Interviewer: What is the target?

Designer: The central Cas2-like domain-containing protein of the PaaX-like transcriptional repressor type, from the Parcubacteria group.

Interviewer: Its sequence is: MNQQDSLLNILFYYSGGRASARRCLADAKRLNYQEWERQVKETTLRTTLSRLKKRGLVKNRKRFWEITDRGRKYVKAKLSDPFRSRGPYPVLNVENRNMIIAFDIPEHRRKAREWLRDELRLLGFGLLQKSVWFGPSPLPKKFIVALNELNLIQHLKFFRATEAEII

The starting minibinder, with 81 residues, is: MSDYELYLEIKKALEEGQPERALELLRQVKDPEERRAYANYIANYLVEEAKDKEEAKRIIRQASPYLPSEEVFEFLLRLLD

Here is the predicted structure of the unmutated complex.
């Protein structure tokens, strides 16, 4: 995947289709795409955004860059969706319901937050209150790998609790 | 339709406010592990999103044969209280 395609992925899938160049740079560094494995310079990223604009795949409005309808069609046709479900999950012991997952995901990562909520529902978790979920442990490796791939681990906290302590 | 495609249709039905359709789709899921996960998905979606708590309970009771355990079912009902 080249720098233009990785930046489109960042913009569409990780930033909700709209982000500043600084946000895109931070995401490119954090997600460690192979085409950005070297130290990413802001000038290189801005040049890449300009190239995407010339292709009609993004547009610039003040300090924000937005994916266009043409860009969304291109991403869906040519690039894999990083927020596809990783289910079904093997569930080894559903009776071991003793984990709380709490998270605080930045608003600009809305697709990641919605993906996480969907996966938690598939994992047998239930929502206790806003961004606080209760469910079974252990978490499948497949899910933990996905959290790392999507750079979500830093936004999650894990606790032990029994059902009696919660309700 | 594959079980994953059924999951996508279940999700769509819930987002469109059609929980009875989601239950119908759930019954078509062949793999028991996937059916259990999708039953939990339906039930928790309704706990989170339903505007009518009694309607949510009614649908969750219909999903209960497919939920992972009686403990999960009772937990879901308590979340609506």
């Amino acid at each position: 995947m080249n720098q233009q395609d990785s930046l489109l992925n960042i913009l569409f899938y990780y930033s909700g289709g709209r982000a500043s160049a600084r946000r895109c740079l931070a995401d490119a560094k954090r997600l460690n795409y192979q085409e950005w494995e070297r130290q990413v310079k802001e000038t290189t990223l801005r040049t890449t955004l300009s190239r995407l604009k010339k292709r009609g795949l993004v547009k610039n409005r003040k300090r924000f860059w937005e994916i266009t309808d043409r860009g969304r069609k291109y991403v869906k046709a040519k690039l894999s969706d990083p927020f596809r479900s990783r289910g079904p999950y093997p569930v080894l012991n559903v009776e071991n319901r003793n984990m709380i997952i709490a998270f605080d995901i930045p608003e600009h990562r809305r697709k990641a937050r919605e993906w996480l909520r969907d996966e938690l529902r598939l994992l047998g978790f239930g929502l206790l209150q806003k961004s606080v979920w209760f469910g079974p442990s252990p978490l499948p490796k497949k899910f933990i790998v996905a959290l790392n791939e999507l750079n979500l681990i830093q936004h999650l906290k894990f606790f032990r609790a029994t059902e009696a302590e919660i309700i | 339709m594959s079980d994953y495609e059924l999951y996508l249709e279940i999700k769509k039905a819930l987002e469109e406010g059609q929980p009875e359709r989601a239950l119908e789709l759930l019954r078509q899921v062949k793999d028991p592990e996937e059916r259990r996960a999708y039953a939990n998905y339906i039930a928790n979606y309704l706990v989170e999103e339903a505007k009518d708590k009694e309607e949510a309970k009614r649908i969750i009771r219909q999903a209960s044969p497919y939920l992972p355990s009686e403990e999960v079912f009772e937990f879901l009902l308590r979340l609506l209280d």

Where is the site?

Designer: It spans a target helix bearing R117, D118, R121 and L122, the turn at G124 and F125, and strands carrying G126, L127, L128, W133 and F134, with loops nearby. All structures and binding outcomes here are computed, not measured.

Interviewer: Each candidate modifies the incumbent, the best design so far. Evaluate the effect on affinity of E49->R, R78->M and L79->A. Binder R78 forms a salt bridge with target E163 and rests against I167, while E49 grazes target R117 and L79 grazes L127 and L128.

Designer: Predicted affinity decreases. M78 cannot keep the salt bridge, A79 loses touch, and binder F75 slips off target R97 and F134. R49 also puts positive charge near target R117 and R121. Repulsion is plausible, though the three effects can't be separated.

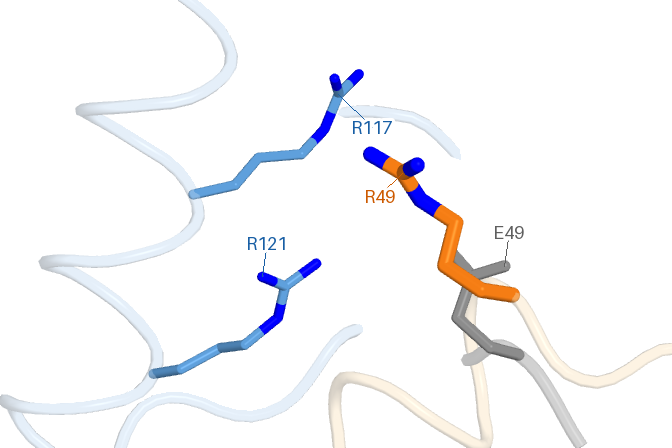
E49->R near target R117 and R121, with the old side chain gray, the new one orange and target residues blue. Here and below, any dashes link polar atoms that lie close in one sampled model; the description keeps to bonds found in a majority of the models.

Interviewer: Say whether E48->P, F75->M and R78->M hurt or help. Binder E48 pairs with target R117 and R121 and touches L127 and W133. F75 lies against target R97, L128, F134, E163 and I167, and R78 again has E163 and I167.

Designer: They hurt badly in the prediction, leaving no reliable binding arrangement. Proline removes the charge at 48 and tends to disrupt helices, so it is a suspect, but both methionines also replace contacting residues.

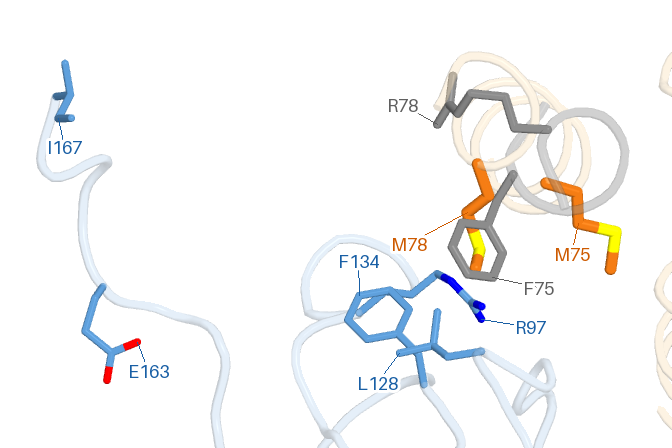
F75->M and R78->M with target R97, L128, F134, E163 and I167.

Interviewer: Binder N40 hydrogen-bonds to the backbone of target R121 and sits against G124. Would you expect N40->F to help engagement?

Designer: No, it should hinder it. F40 still meets G124, but the hydrogen bond goes, as does binder V72's contact with target R97. A phenyl ring probably suits exposed backbone less well than an amide does.

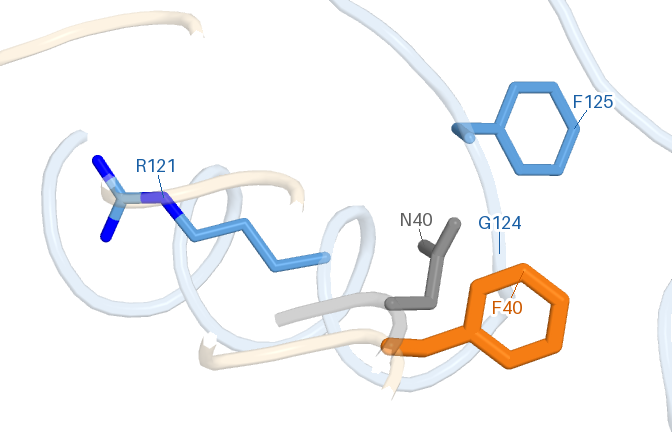
N40->F beside target R121, G124 and F125.

Interviewer: Do E33->Q, R78->S and L79->R make a better binder? Binder E33 only brushes target Y89 and P90, R78 holds E163 and I167, and L79 skims L127 and L128.

Designer: Yes, by prediction, and this becomes the incumbent. R79 hydrogen-bonds to the backbone of target L128, and binder N44 to that of L127. Binder F75 shifts from target R97 and E163 toward G126. Q33 makes only light loop contacts, and S78 has no lasting partner. Better anchoring along the strand may outweigh the lost salt bridge, but no single mutation can take the credit.

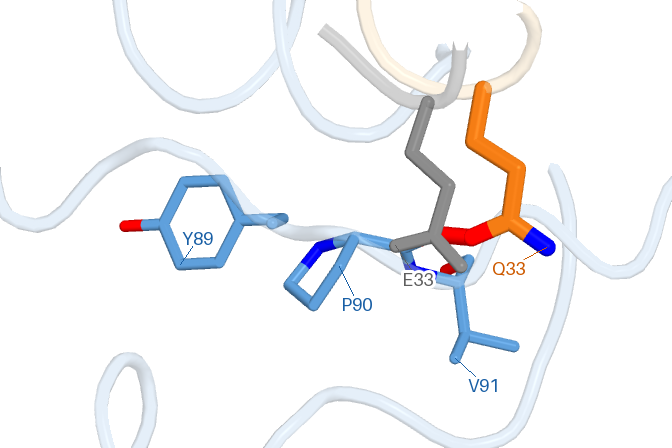
E33->Q near target Y89, P90 and V91.

Interviewer: Binder L76 has no consistent contact with the target. True or false: with L76->F, the design no longer binds as well as the incumbent.

Designer: False; it is predicted to bind about as well. The ring reaches target G126, while a salt bridge from binder E49 to target R117 disappears. These may offset each other, and the incumbent stays.

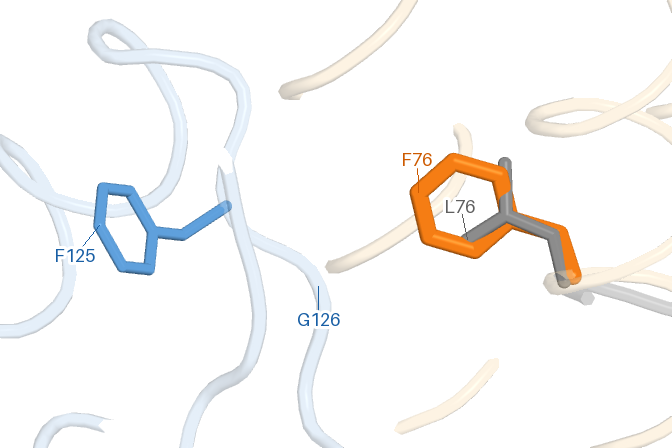
L76->F beside target F125 and G126.

Interviewer: Binder Y38 leans on target L122. What is the expected binding outcome of Y38->H?

Designer: Probably greatly diminished binding, with no trustworthy placement on the target. This is a lone mutation, so the position clearly matters to the prediction. The smaller, more polar histidine may cover the leucine poorly, or unsettle the binder's own packing.

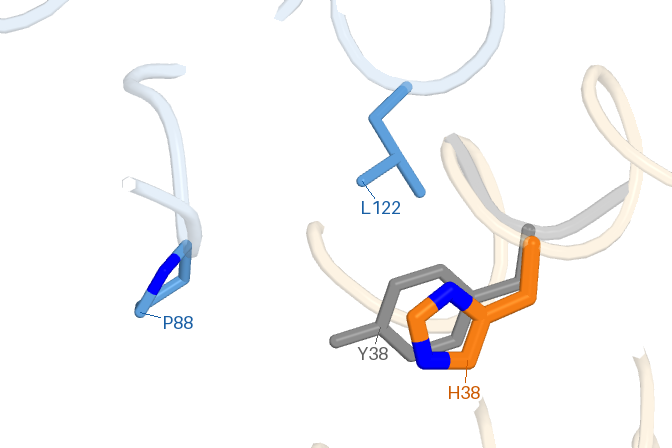
Y38->H with target P88 and L122.

Interviewer: Evaluate the effect of N44->S on affinity. Binder N44 touches target R121 and W133 and hydrogen-bonds to the backbone of F125 and L127.

Designer: Predicted affinity increases, and the mutation is carried forward. S44 keeps only the R121 contact and the F125 bond, and binder A37 eases off target L122. However, binder Y45 now meets target R121, and E49 gains a salt bridge to it. The shorter side chain may let its helix settle more snugly around that arginine.

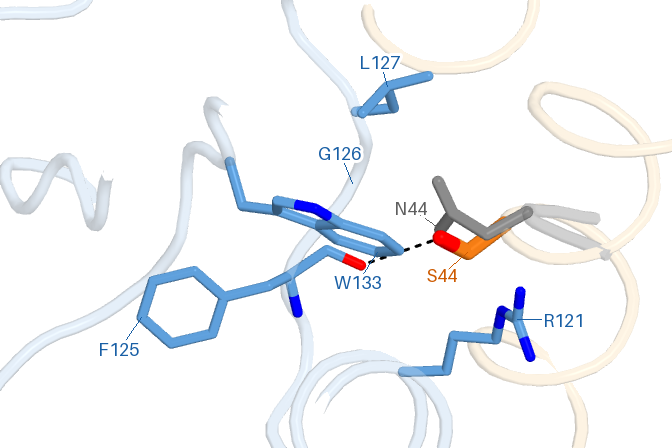
N44->S among target R121, F125, G126, L127 and W133.

Interviewer: Binder Q33 now rests against target V91. Say whether Q33->N hurts or helps.

Designer: Neither, in the prediction, so Q33 stays. Asparagine still reaches V91, although binder P68 loses target V94. Either amide seems adequate at this edge of the interface.

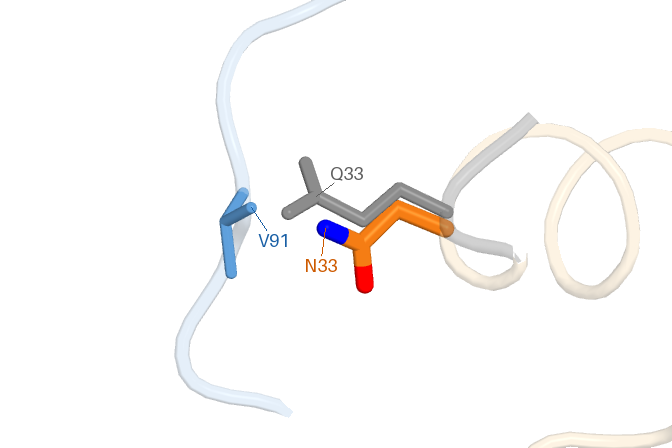
Q33->N next to target V91.

Interviewer: Would you expect N40->H, P68->N and F75->L to help engagement? Binder N40 bonds to the backbone of target R121 and F125 and touches G124. P68 meets target V94, and F75 covers G126, L128 and F134.

Designer: No, they should hinder it. H40 still finds backbone bonds, to target G124 and F125, but N68 and L75 both fall out of contact. Binder S44 loses its bond to target F125, while R79 gains one to L127. The lost nonpolar packing is a likely cost, though nothing isolates it.

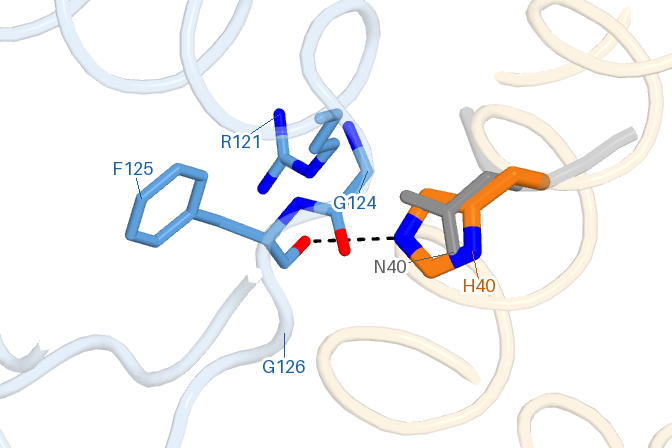
N40->H with target R121, G124, F125 and G126.

Interviewer: Do Y4->H, R36->Y and E48->K make a better binder? Binder Y4 touches target S85, R36 grazes V91 and L92, and E48 still pairs with R117 and R121 beside L127 and W133.

Designer: No, a far worse one by prediction, with no dependable docking. Lysine would face two arginines where glutamate offered the opposite charge. That makes it the likeliest cause, though the other mutations could contribute.

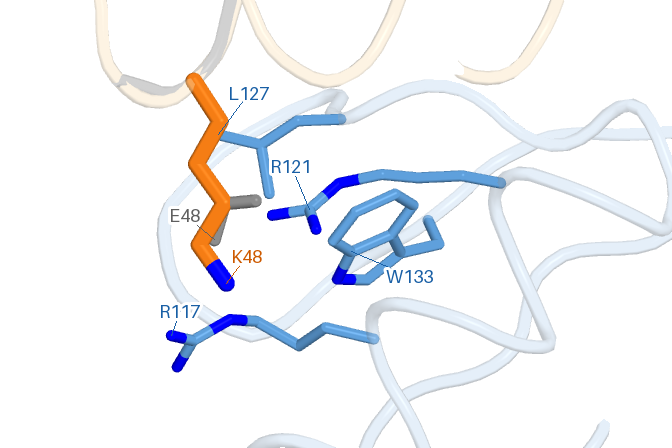
E48->K, with the variant overlaid on the earlier design's pose, near target R117, R121, L127 and W133.

Interviewer: Binder Y41 hydrogen-bonds to target D118 and lies across D118, R121 and L122. True or false: with Y41->F, the design no longer binds as well.

Designer: False; modelled binding is about the same, and Y41 stays. Phenylalanine gives up the hydrogen bond but keeps the packing, and binder E48 adds close contact with target R117. The ring seems to matter more than the hydroxyl.

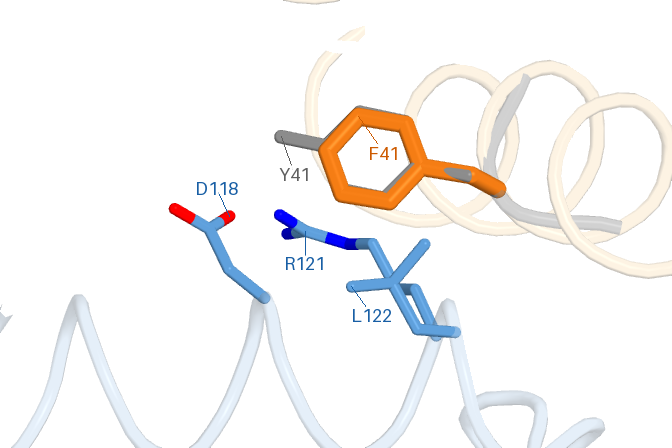
Y41->F against target D118, R121 and L122.

Interviewer: What is the expected binding outcome of Q33->D, R36->I and F75->E? Binder Q33 touches target V91, R36 brushes V91 and L92, and F75 covers G126, L128 and F134.

Designer: Probably diminished binding. Neither D33 nor I36 keeps hold of the target. E75 gains a salt bridge to target R97 and still touches F134, but leaves G126 and L128. A charge may be a poor trade for a ring on this nonpolar patch, although the lost loop contacts could also count.

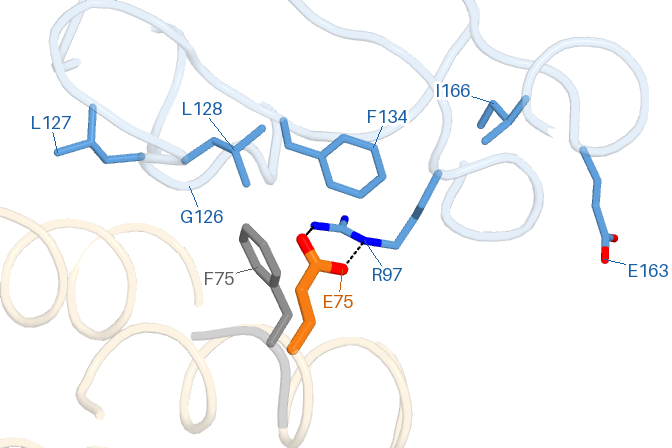
F75->E with target R97, G126, L127, L128, F134, E163 and I166.

Interviewer: Evaluate the effect on affinity of Y7->F, S44->N and F75->N. Binder Y7 rests on target L122, S44 touches R121 and bonds to the F125 backbone, and F75 occupies that same nonpolar patch.

Designer: Predicted affinity decreases sharply. F7 keeps L122, and N44 touches R121 without the backbone bond. N75 loses the target altogether, and a new bond from binder R79 to the target's L127 backbone doesn't rescue the candidate. Undoing the favorable serine and removing the ring probably both contribute.

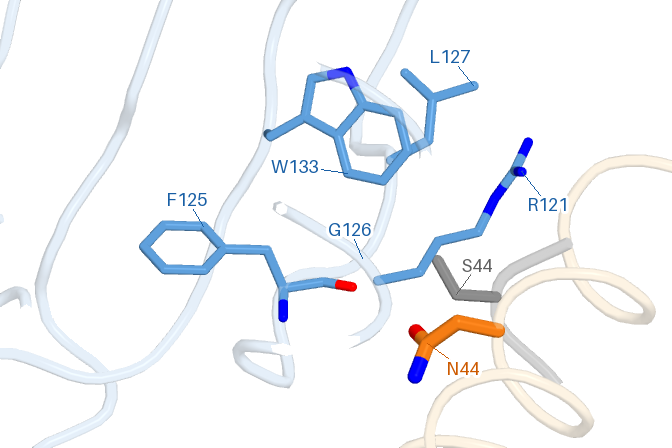
S44->N among target R121, F125, G126, L127 and W133.

Interviewer: Say whether K11->Q, Y41->V and E48->R hurt or help. Binder K11 forms a salt bridge with target D118, Y41 bonds to D118 and covers R121 and L122, and E48 pairs with R117 and R121.

Designer: They hurt severely in the prediction, and no convincing complex emerges. Glutamine drops the charge facing D118, valine lacks the ring's reach, and arginine would confront like charges. Any of these could be responsible.

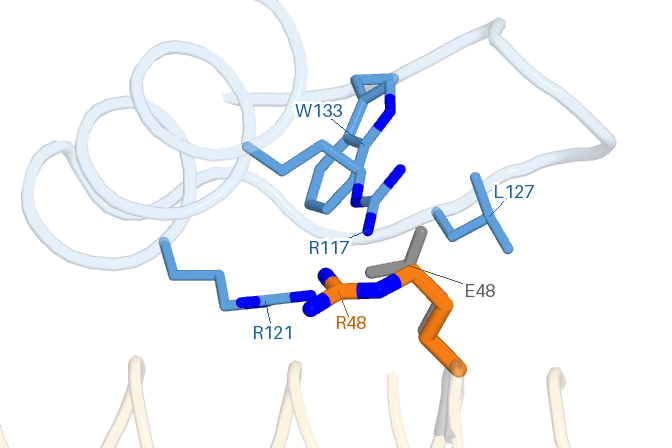
E48->R, with the variant overlaid on the earlier design's pose, near target R117, R121, L127 and W133.

Interviewer: Would you expect A37->L, N40->M and V72->F to help engagement? Binder A37 lightly touches target L92, R121 and L122, N40 bonds to the R121 and F125 backbone beside G124, and V72 meets R97.

Designer: No, they should hinder it greatly, and the binder's position becomes uncertain. Methionine cannot replace the amide's hydrogen bonds, and the added bulk may crowd the interface. With no dependable structure, that remains an inference.

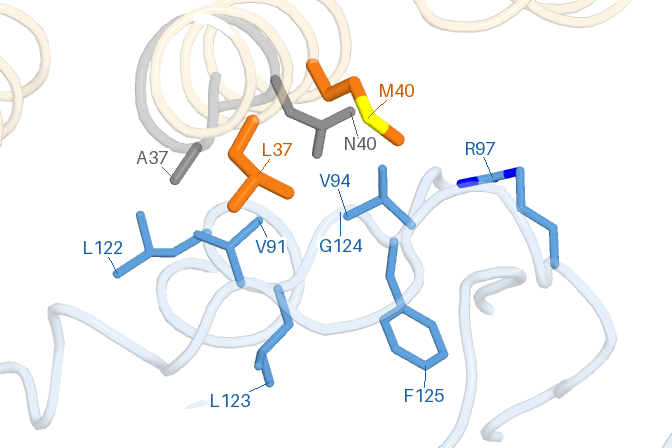
A37->L and N40->M with target V91, V94, R97, L122, L123, G124 and F125.

Interviewer: Which design comes out best overall?

Designer: The one carrying E33->Q, N44->S, R78->S and L79->R. It is predicted to bind far better than the start, with a confidently modelled interface. Its sequence is: MSDYELYLEIKKALEEGQPERALELLRQVKDPQERRAYANYIASYLVEEAKDKEEAKRIIRQASPYLPSEEVFEFLLSRLD

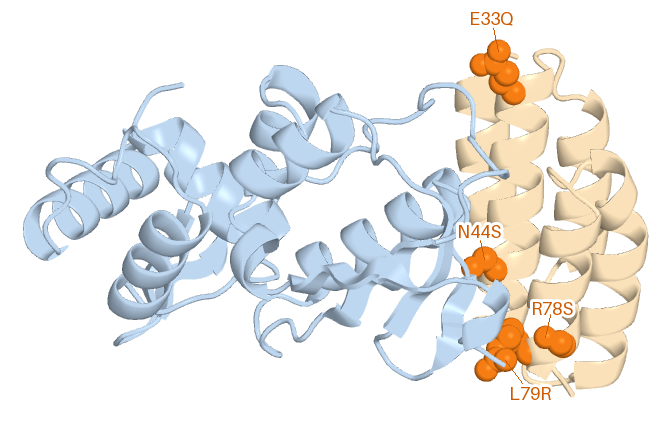
The final complex, with the target pale blue, the binder pale orange and side chains that differ from the start as orange spheres.

Interviewer: What does this target want from a binder?

Designer: The predictions favor aromatic cover over its helix, with binder Y38 and Y7 on target L122 and either tyrosine or phenylalanine at binder 41. They also favor matched charges: binder E48 and E49 facing target R117 and R121, and K11 facing D118.

The target's exposed backbone suits polar partners, namely binder N40, a small serine at 44, and R79, which arrived with other mutations. Binder F75 covers target G126, L128 and F134, and every candidate replacing it fares worse, though none changes it alone. Binder positions 33 and 76 tolerate the similar residues tried singly there.

The predictions argue against histidine at binder 38 and nonpolar residues at 40. Less directly, they also disfavor positive charge at 48 or 49, proline at 48, and giving up the ring at 41 or 75.